Student: What surface does this binder cover on its target, a single-stranded DNA-binding protein from Pterygota?

Tutor: Mostly strands, with an adjoining loop: a patch of hydrophobic side chains mixed with polar and charged ones. The structures and outcomes here are all computed, and none rests on a binding measurement.

Student: The target sequence is: MFIFIAVNSVTLLGRVGADPQRRGNDDHPVVMFSLATHSNYKYDSGDWMQKTDWHRVVVFKPGLRDSVMSYLKKGQRTMVTGKITYGEITDQEGKQRGTTSIIADDVIFLQNQ

The starting binder, our first parent, is: NDDKLSEQEMQNLVNSFYGMVRDMRKNDPDATEEDVQELFDDFVRKLEQVLGGDAEAFKAKFQ

Predicted structure:
Amino acid sequence: MFIFIAVNSVTLLGRVGADPQRRGNDDHPVVMFSLATHSNYKYDSGDWMQKTDWHRVVVFKPGLRDSVMSYLKKGQRTMVTGKITYGEITDQEGKQRGTTSIIADDVIFLQNQ
Amino acid sequence: NDDKLSEQEMQNLVNSFYGMVRDMRKNDPDATEEDVQELFDDFVRKLEQVLGGDAEAFKAKFQ
Repeated sequence: MFIFIAVNSVTLLGRVGADPQRRGNDDHPVVMFSLATHSNYKYDSGDWMQKTDWHRVVVFKPGLRDSVMSYLKKGQRTMVTGKITYGEITDQEGKQRGTTSIIADDVIFLQNQ
Repeated sequence: NDDKLSEQEMQNLVNSFYGMVRDMRKNDPDATEEDVQELFDDFVRKLEQVLGGDAEAFKAKFQ
């Protein structure tokens, strides 16, 4: 066994875009939701723009899947820790499409403000 | 209003950390105070990534 030192760590604090959904099948169950994060960007002109990034969050852990489905709702402020992953899907036309997902280690429900 | 955590949100964050400690000790009854400190330090590092200096408010709850 070879050990390679690497770090893959993502921490996000944002708001849920829509109620979470169960996906996958009985052998490979997952829960998914989108998380919005805001950032401010200053152009060379001096103008400020807000940028919203949407992150696809995927939950594999059984207990965490159930907690997310039970408690997380659209608009809730949420902290997610995990790792970034890249995959591909094949659409109905046979075309490969790249995906980016955050595999959640923890989802922290900050609840309504 | 995503610039800061509210007091209630901060309390929920604290409660979540306590839950993590509880789960650690449930799964490993021999967990030491050093193990809890390492968990805390790791959690704080993650908070600093998203809260910056406002993570100090979280740390203050554990003085």

The first candidate combines Leu5Ala, Lys46Val and Leu51Ala. Binder Lys46 rests on target Thr11 and Thr81. Both leucines graze target Leu13, and Leu5 also brushes Arg77 and Leu110.

Tutor: It comes out far behind in the prediction, with no reliable placement on the target. Shortening these side chains may remove support, but we cannot single one out.

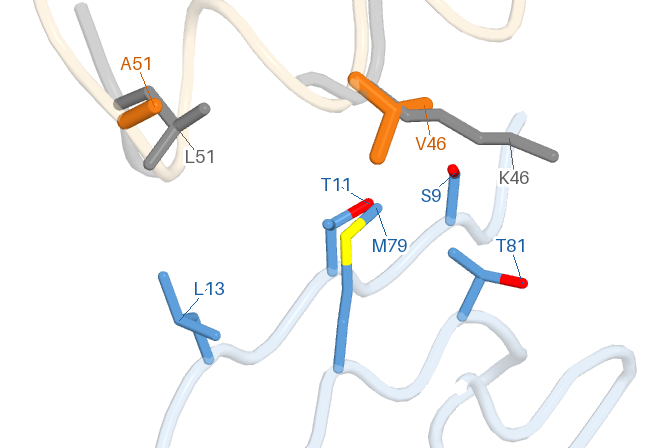
Lys46Val and Leu51Ala on the parent's pose near target Thr11, Leu13 and Thr81, with old side chains gray, new ones orange and target residues blue. Each close-up shows one of several predicted models, with close polar atoms joined by dashes; the text goes by what most predictions agree on, which may be fewer bonds.

Student: What about Asp54Glu, in the binder's third helix, where the aspartate has no steady target contact?

Tutor: Predicted affinity increases, and this becomes the parent. Glu54 makes no steady contact either, though binder Glu9 now lies against target Gln111. Glutamate suits helices better than aspartate, so the benefit may be indirect.

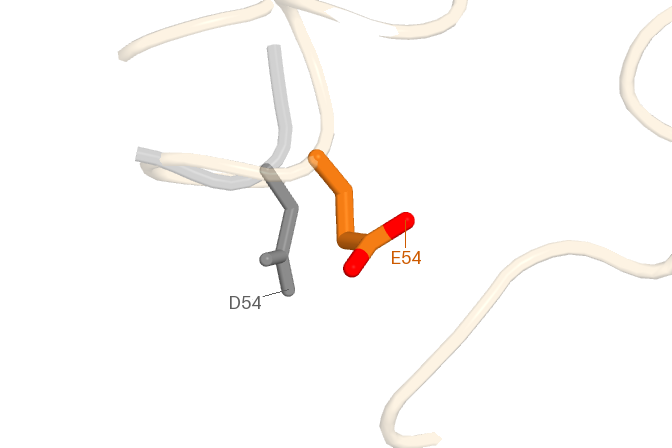
Asp54Glu, with no target residue close enough to draw.

Student: Next is Leu51His, at the binder loop position that grazes target Leu13.

Tutor: It is predicted to bind much worse, with no dependable pose. A polar ring probably fits poorly beside that leucine.

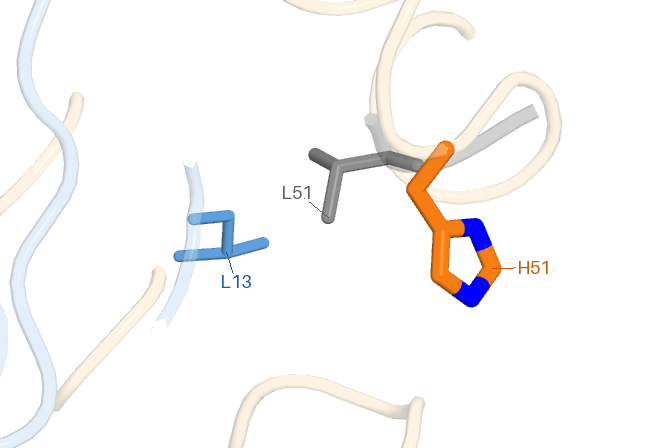
Leu51His beside target Leu13.

Student: And Lys46Met, where the binder's second helix meets target Thr11 and Thr81?

Tutor: The modelled interaction gets far weaker, and the binding arrangement is uncertain. Methionine keeps much of the length but loses the charged tip, which may suit these polar neighbours.

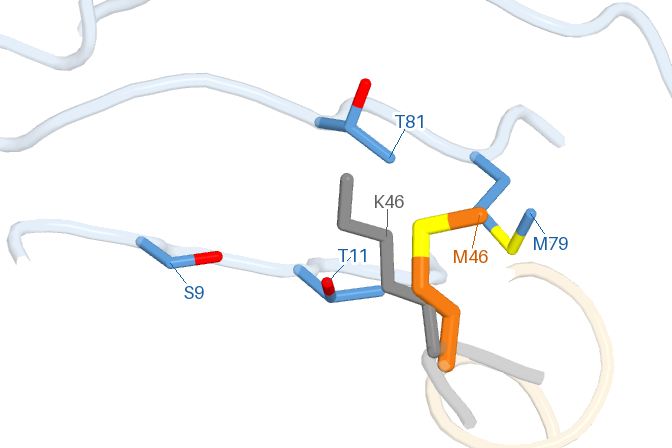
Lys46Met near target Ser9, Thr11, Met79 and Thr81.

Student: Now Asp2Gly, Glu9Lys and Val50Ala together. Binder Asp2 forms a salt bridge with target Arg15 and contacts Arg77. Glu9 pairs with Arg77 and touches Leu110 and Gln111, while Val50 covers target Thr11, Leu12 and Leu13.

Tutor: Predicted affinity decreases sharply, and no convincing pose emerges. Lost charge pairing and reduced hydrophobic cover could both contribute.

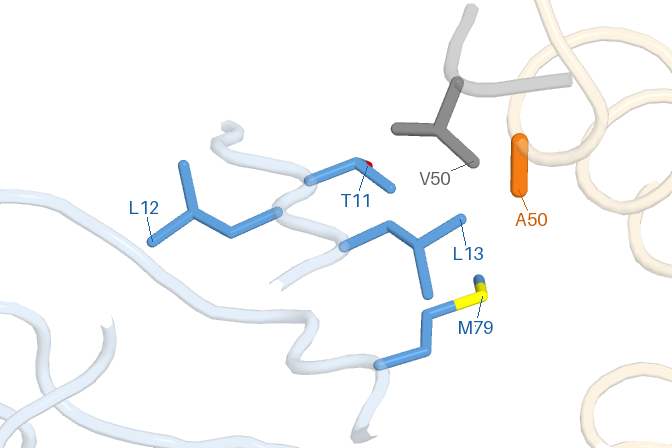
Val50Ala on the parent's pose, near target Thr11, Leu12, Leu13 and Met79.

Student: How about Tyr18Lys, Leu47Ile and Leu51Val? Binder Tyr18 has no steady target contact, Leu47 sits against target Met79, and Leu51 skims target Leu13.

Tutor: This candidate comes out far ahead in the prediction and becomes the parent. Val51 settles against target Leu13, Ile47 only brushes Met79, and Lys18 has no steady contact. Binder Met20 gains contact with target Asp106, while Asp2 stops packing against Arg77. Compact valine may fit better, but the credit belongs to the set.

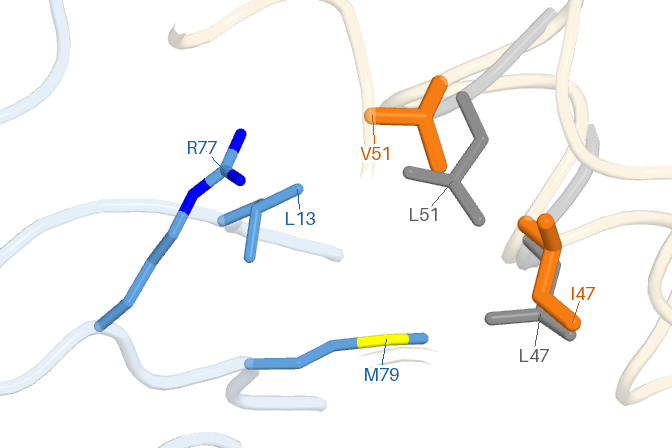
Leu51Val and Leu47Ile near target Leu13, Arg77 and Met79.

Student: Then Leu5Lys, in a binder loop lightly touching target Leu13, Arg77 and Leu110?

Tutor: It is predicted to weaken binding greatly, leaving no trustworthy pose. A positive charge probably sits badly between leucines and near an arginine.

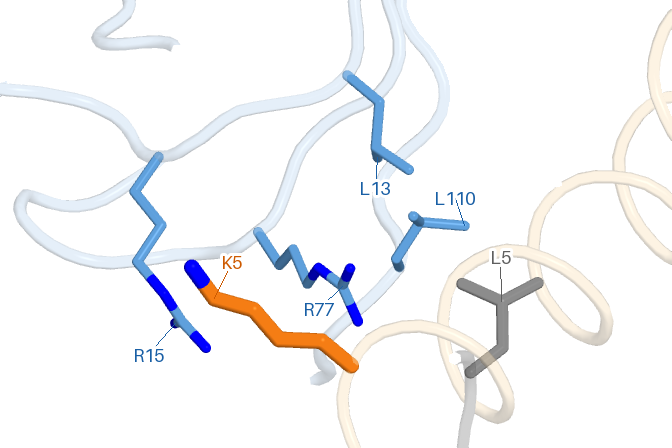
Leu5Lys on the parent's pose, near target Leu13, Arg15, Arg77 and Leu110.

Student: Ser16His changes a residue in the binder's first helix that lies against target Ile108.

Tutor: The modelled interaction gets stronger, making this the parent. His16 keeps the Ile108 contact and hydrogen-bonds to target Asp106, which binder Met20 no longer packs against. Binder Val50 also gains target Met79. Histidine's longer reach probably lets it serve both a hydrophobic and an acidic neighbour.

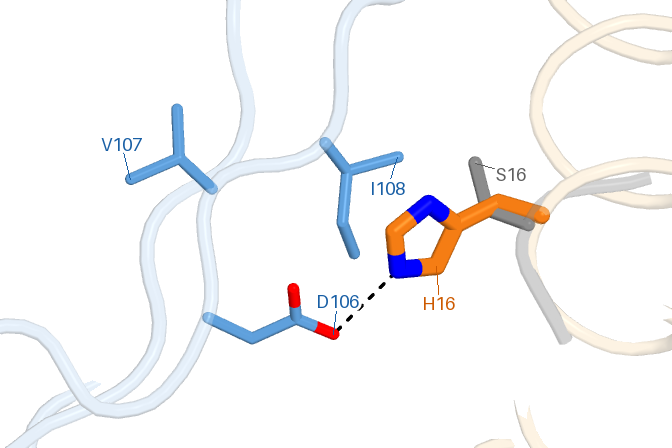
Ser16His near target Asp106, Val107 and Ile108.

Student: What does Asp2Glu do? In this parent, Asp2 has just a backbone hydrogen bond with target Arg77.

Tutor: Predicted affinity is about the same, so the parent stays. Glu2 keeps that bond and adds salt bridges to target Arg15 and Arg77. Such pairs may be worth little on a flexible end, where water competes.

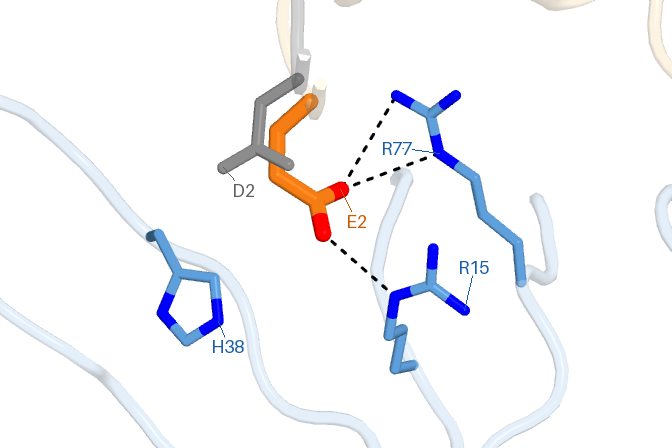
Asp2Glu near target Arg15, His38 and Arg77.

Student: Consider Leu5Tyr, Leu13Ala and Phe43Lys. Binder Leu5 grazes target Leu13, Arg77 and Leu110. The binder's own Leu13 covers target Ile108 and Leu110, and Phe43 also meets Ile108.

Tutor: It is predicted to bind far worse, without a reliable pose. Stripping hydrophobic cover from Ile108 is a plausible cause, though no substitution is isolated.

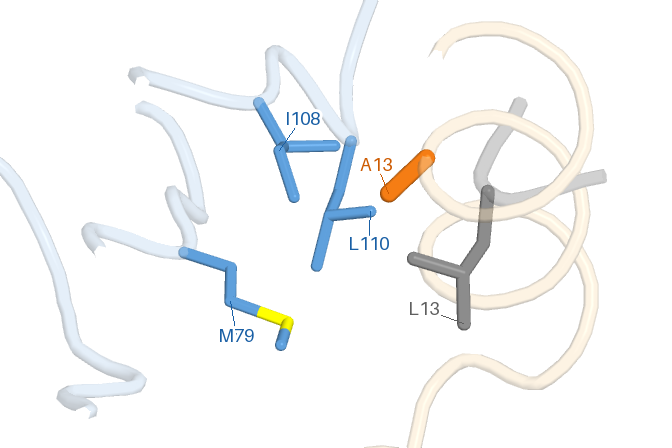
Binder Leu13Ala on the parent's pose, near target Met79, Ile108 and Leu110.

Student: And Glu9Ile? That binder glutamate forms a salt bridge with target Arg77, hydrogen-bonds to Gln111 and leans on Leu110.

Tutor: Predicted affinity decreases steeply. Ile9 retains only Leu110. Binder Lys4 also loses its backbone bond with Arg77, and binder Leu13 leaves Ile108. The carboxylate seems to anchor this region in a way hydrocarbon cannot.

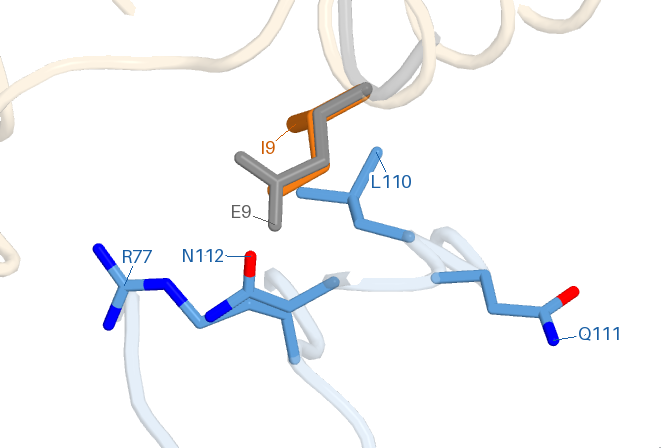
Glu9Ile near target Arg77, Leu110, Gln111 and Asn112.

Student: Val51Phe replaces the binder valine resting on target Leu13.

Tutor: It comes out far behind in the prediction. Phe51 still lies against that leucine, so the contacts don't explain the drop. The ring may be too bulky.

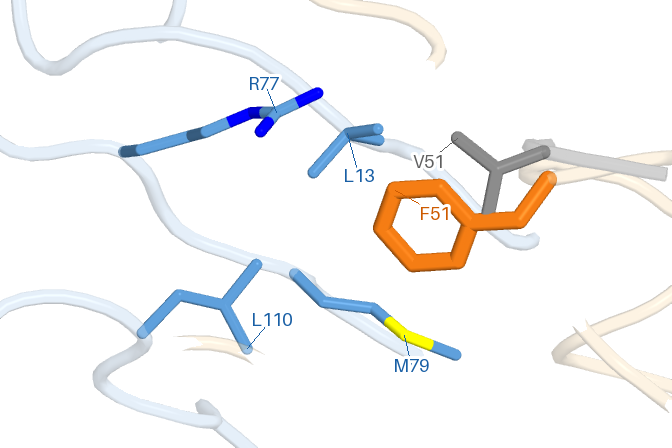
Val51Phe near target Leu13, Arg77, Met79 and Leu110.

Student: What of Lys61Gln, in the binder's third helix, with no steady target contact?

Tutor: The modelled interaction is essentially unchanged, and we keep the parent. Gln61 stays off the interface too, which probably explains it.

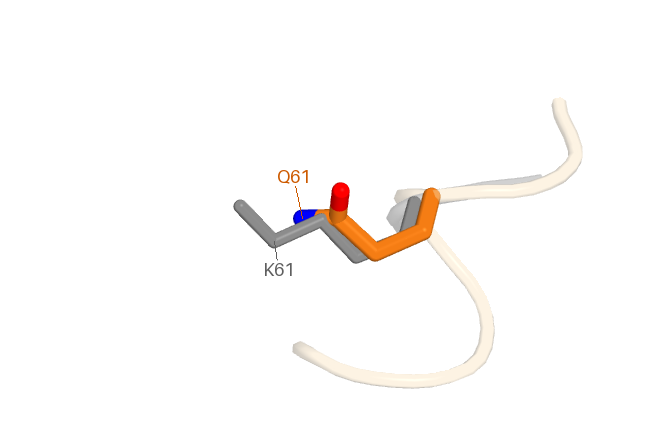
Lys61Gln, with no target residue close enough to draw.

Student: Now Glu9Lys alone, replacing the binder's partner for target Arg77, Leu110 and Gln111.

Tutor: This is predicted to weaken binding severely, and no dependable pose remains. The reversal likely turns attraction to Arg77 into repulsion. It could alone account for the earlier combination containing it, though the parent differed.

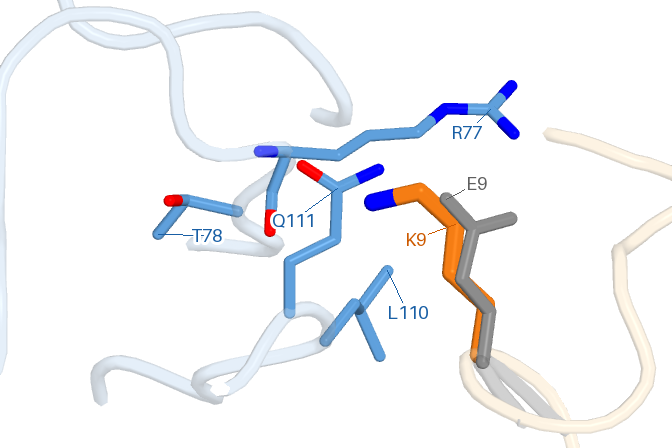
Glu9Lys on the parent's pose, near target Arg77, Thr78, Leu110 and Gln111.

Student: Lys4Glu also reverses a charge, at a binder loop residue with a backbone hydrogen bond to target Arg77.

Tutor: It comes out about level in the prediction, so the parent stands. Glu4 keeps the bond, which presumably depends little on the side chain.

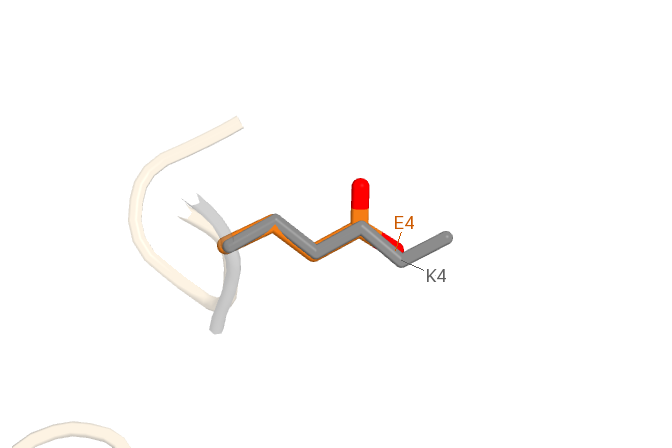
Lys4Glu, with no target residue close enough to draw.

Student: Take Glu9Asn, Asn12Ala and Leu13Ile in the binder. Glu9 engages target Arg77, Leu110 and Gln111, Asn12 hydrogen-bonds to Leu110's backbone, and Leu13 spans Ile108 and Leu110.

Tutor: The modelled interaction gets much weaker. Asn9 still touches Leu110 and bonds to Gln111's backbone, but the salt bridge is gone. Ala12 loses the hydrogen bond, and Ile13 keeps only Leu110. Binder Gln8 gains contact with Gln111, apparently too little to offset these combined losses.

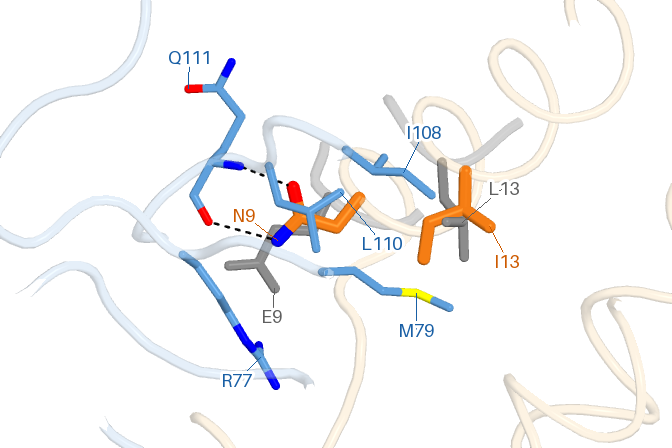
Binder Glu9Asn and Leu13Ile near target Arg77, Ile108, Leu110 and Gln111.

Student: Which design is best overall?

Tutor: The one carrying Ser16His, Tyr18Lys, Leu47Ile, Leu51Val and Asp54Glu, which is predicted to bind far better than the start. Its sequence is: NDDKLSEQEMQNLVNHFKGMVRDMRKNDPDATEEDVQELFDDFVRKIEQVVGGEAEAFKAKFQ

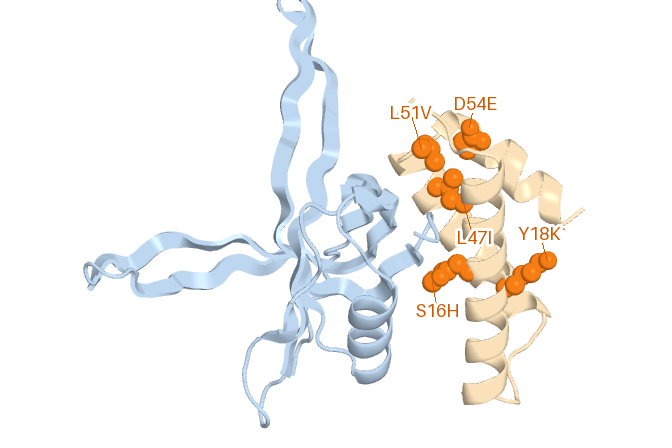
The final complex, with the target pale blue, the binder pale orange and side chains that differ from the start as orange spheres.

Student: So what does this target want from a binder?

Tutor: The predictions favor hydrophobic cover with well-placed polar partners. Binder Leu13 and Phe43 cover target Ile108, while Val50 and Val51 cover target Leu13, although the evidence for these comes from combined substitutions. Around them, the predictions favor glutamate at binder position 9 for target Arg77, histidine at 16 for Asp106, and lysine at 46 beside the threonines. Binder Asn12 and Gln49 add hydrogen bonds to target Leu110's backbone and Thr11, respectively.

They argue against losing the acid at binder position 9, and against lysine at 5, methionine at 46, or a histidine or phenylalanine ring at 51. Extra salt bridges from position 2 bring no clear predicted gain.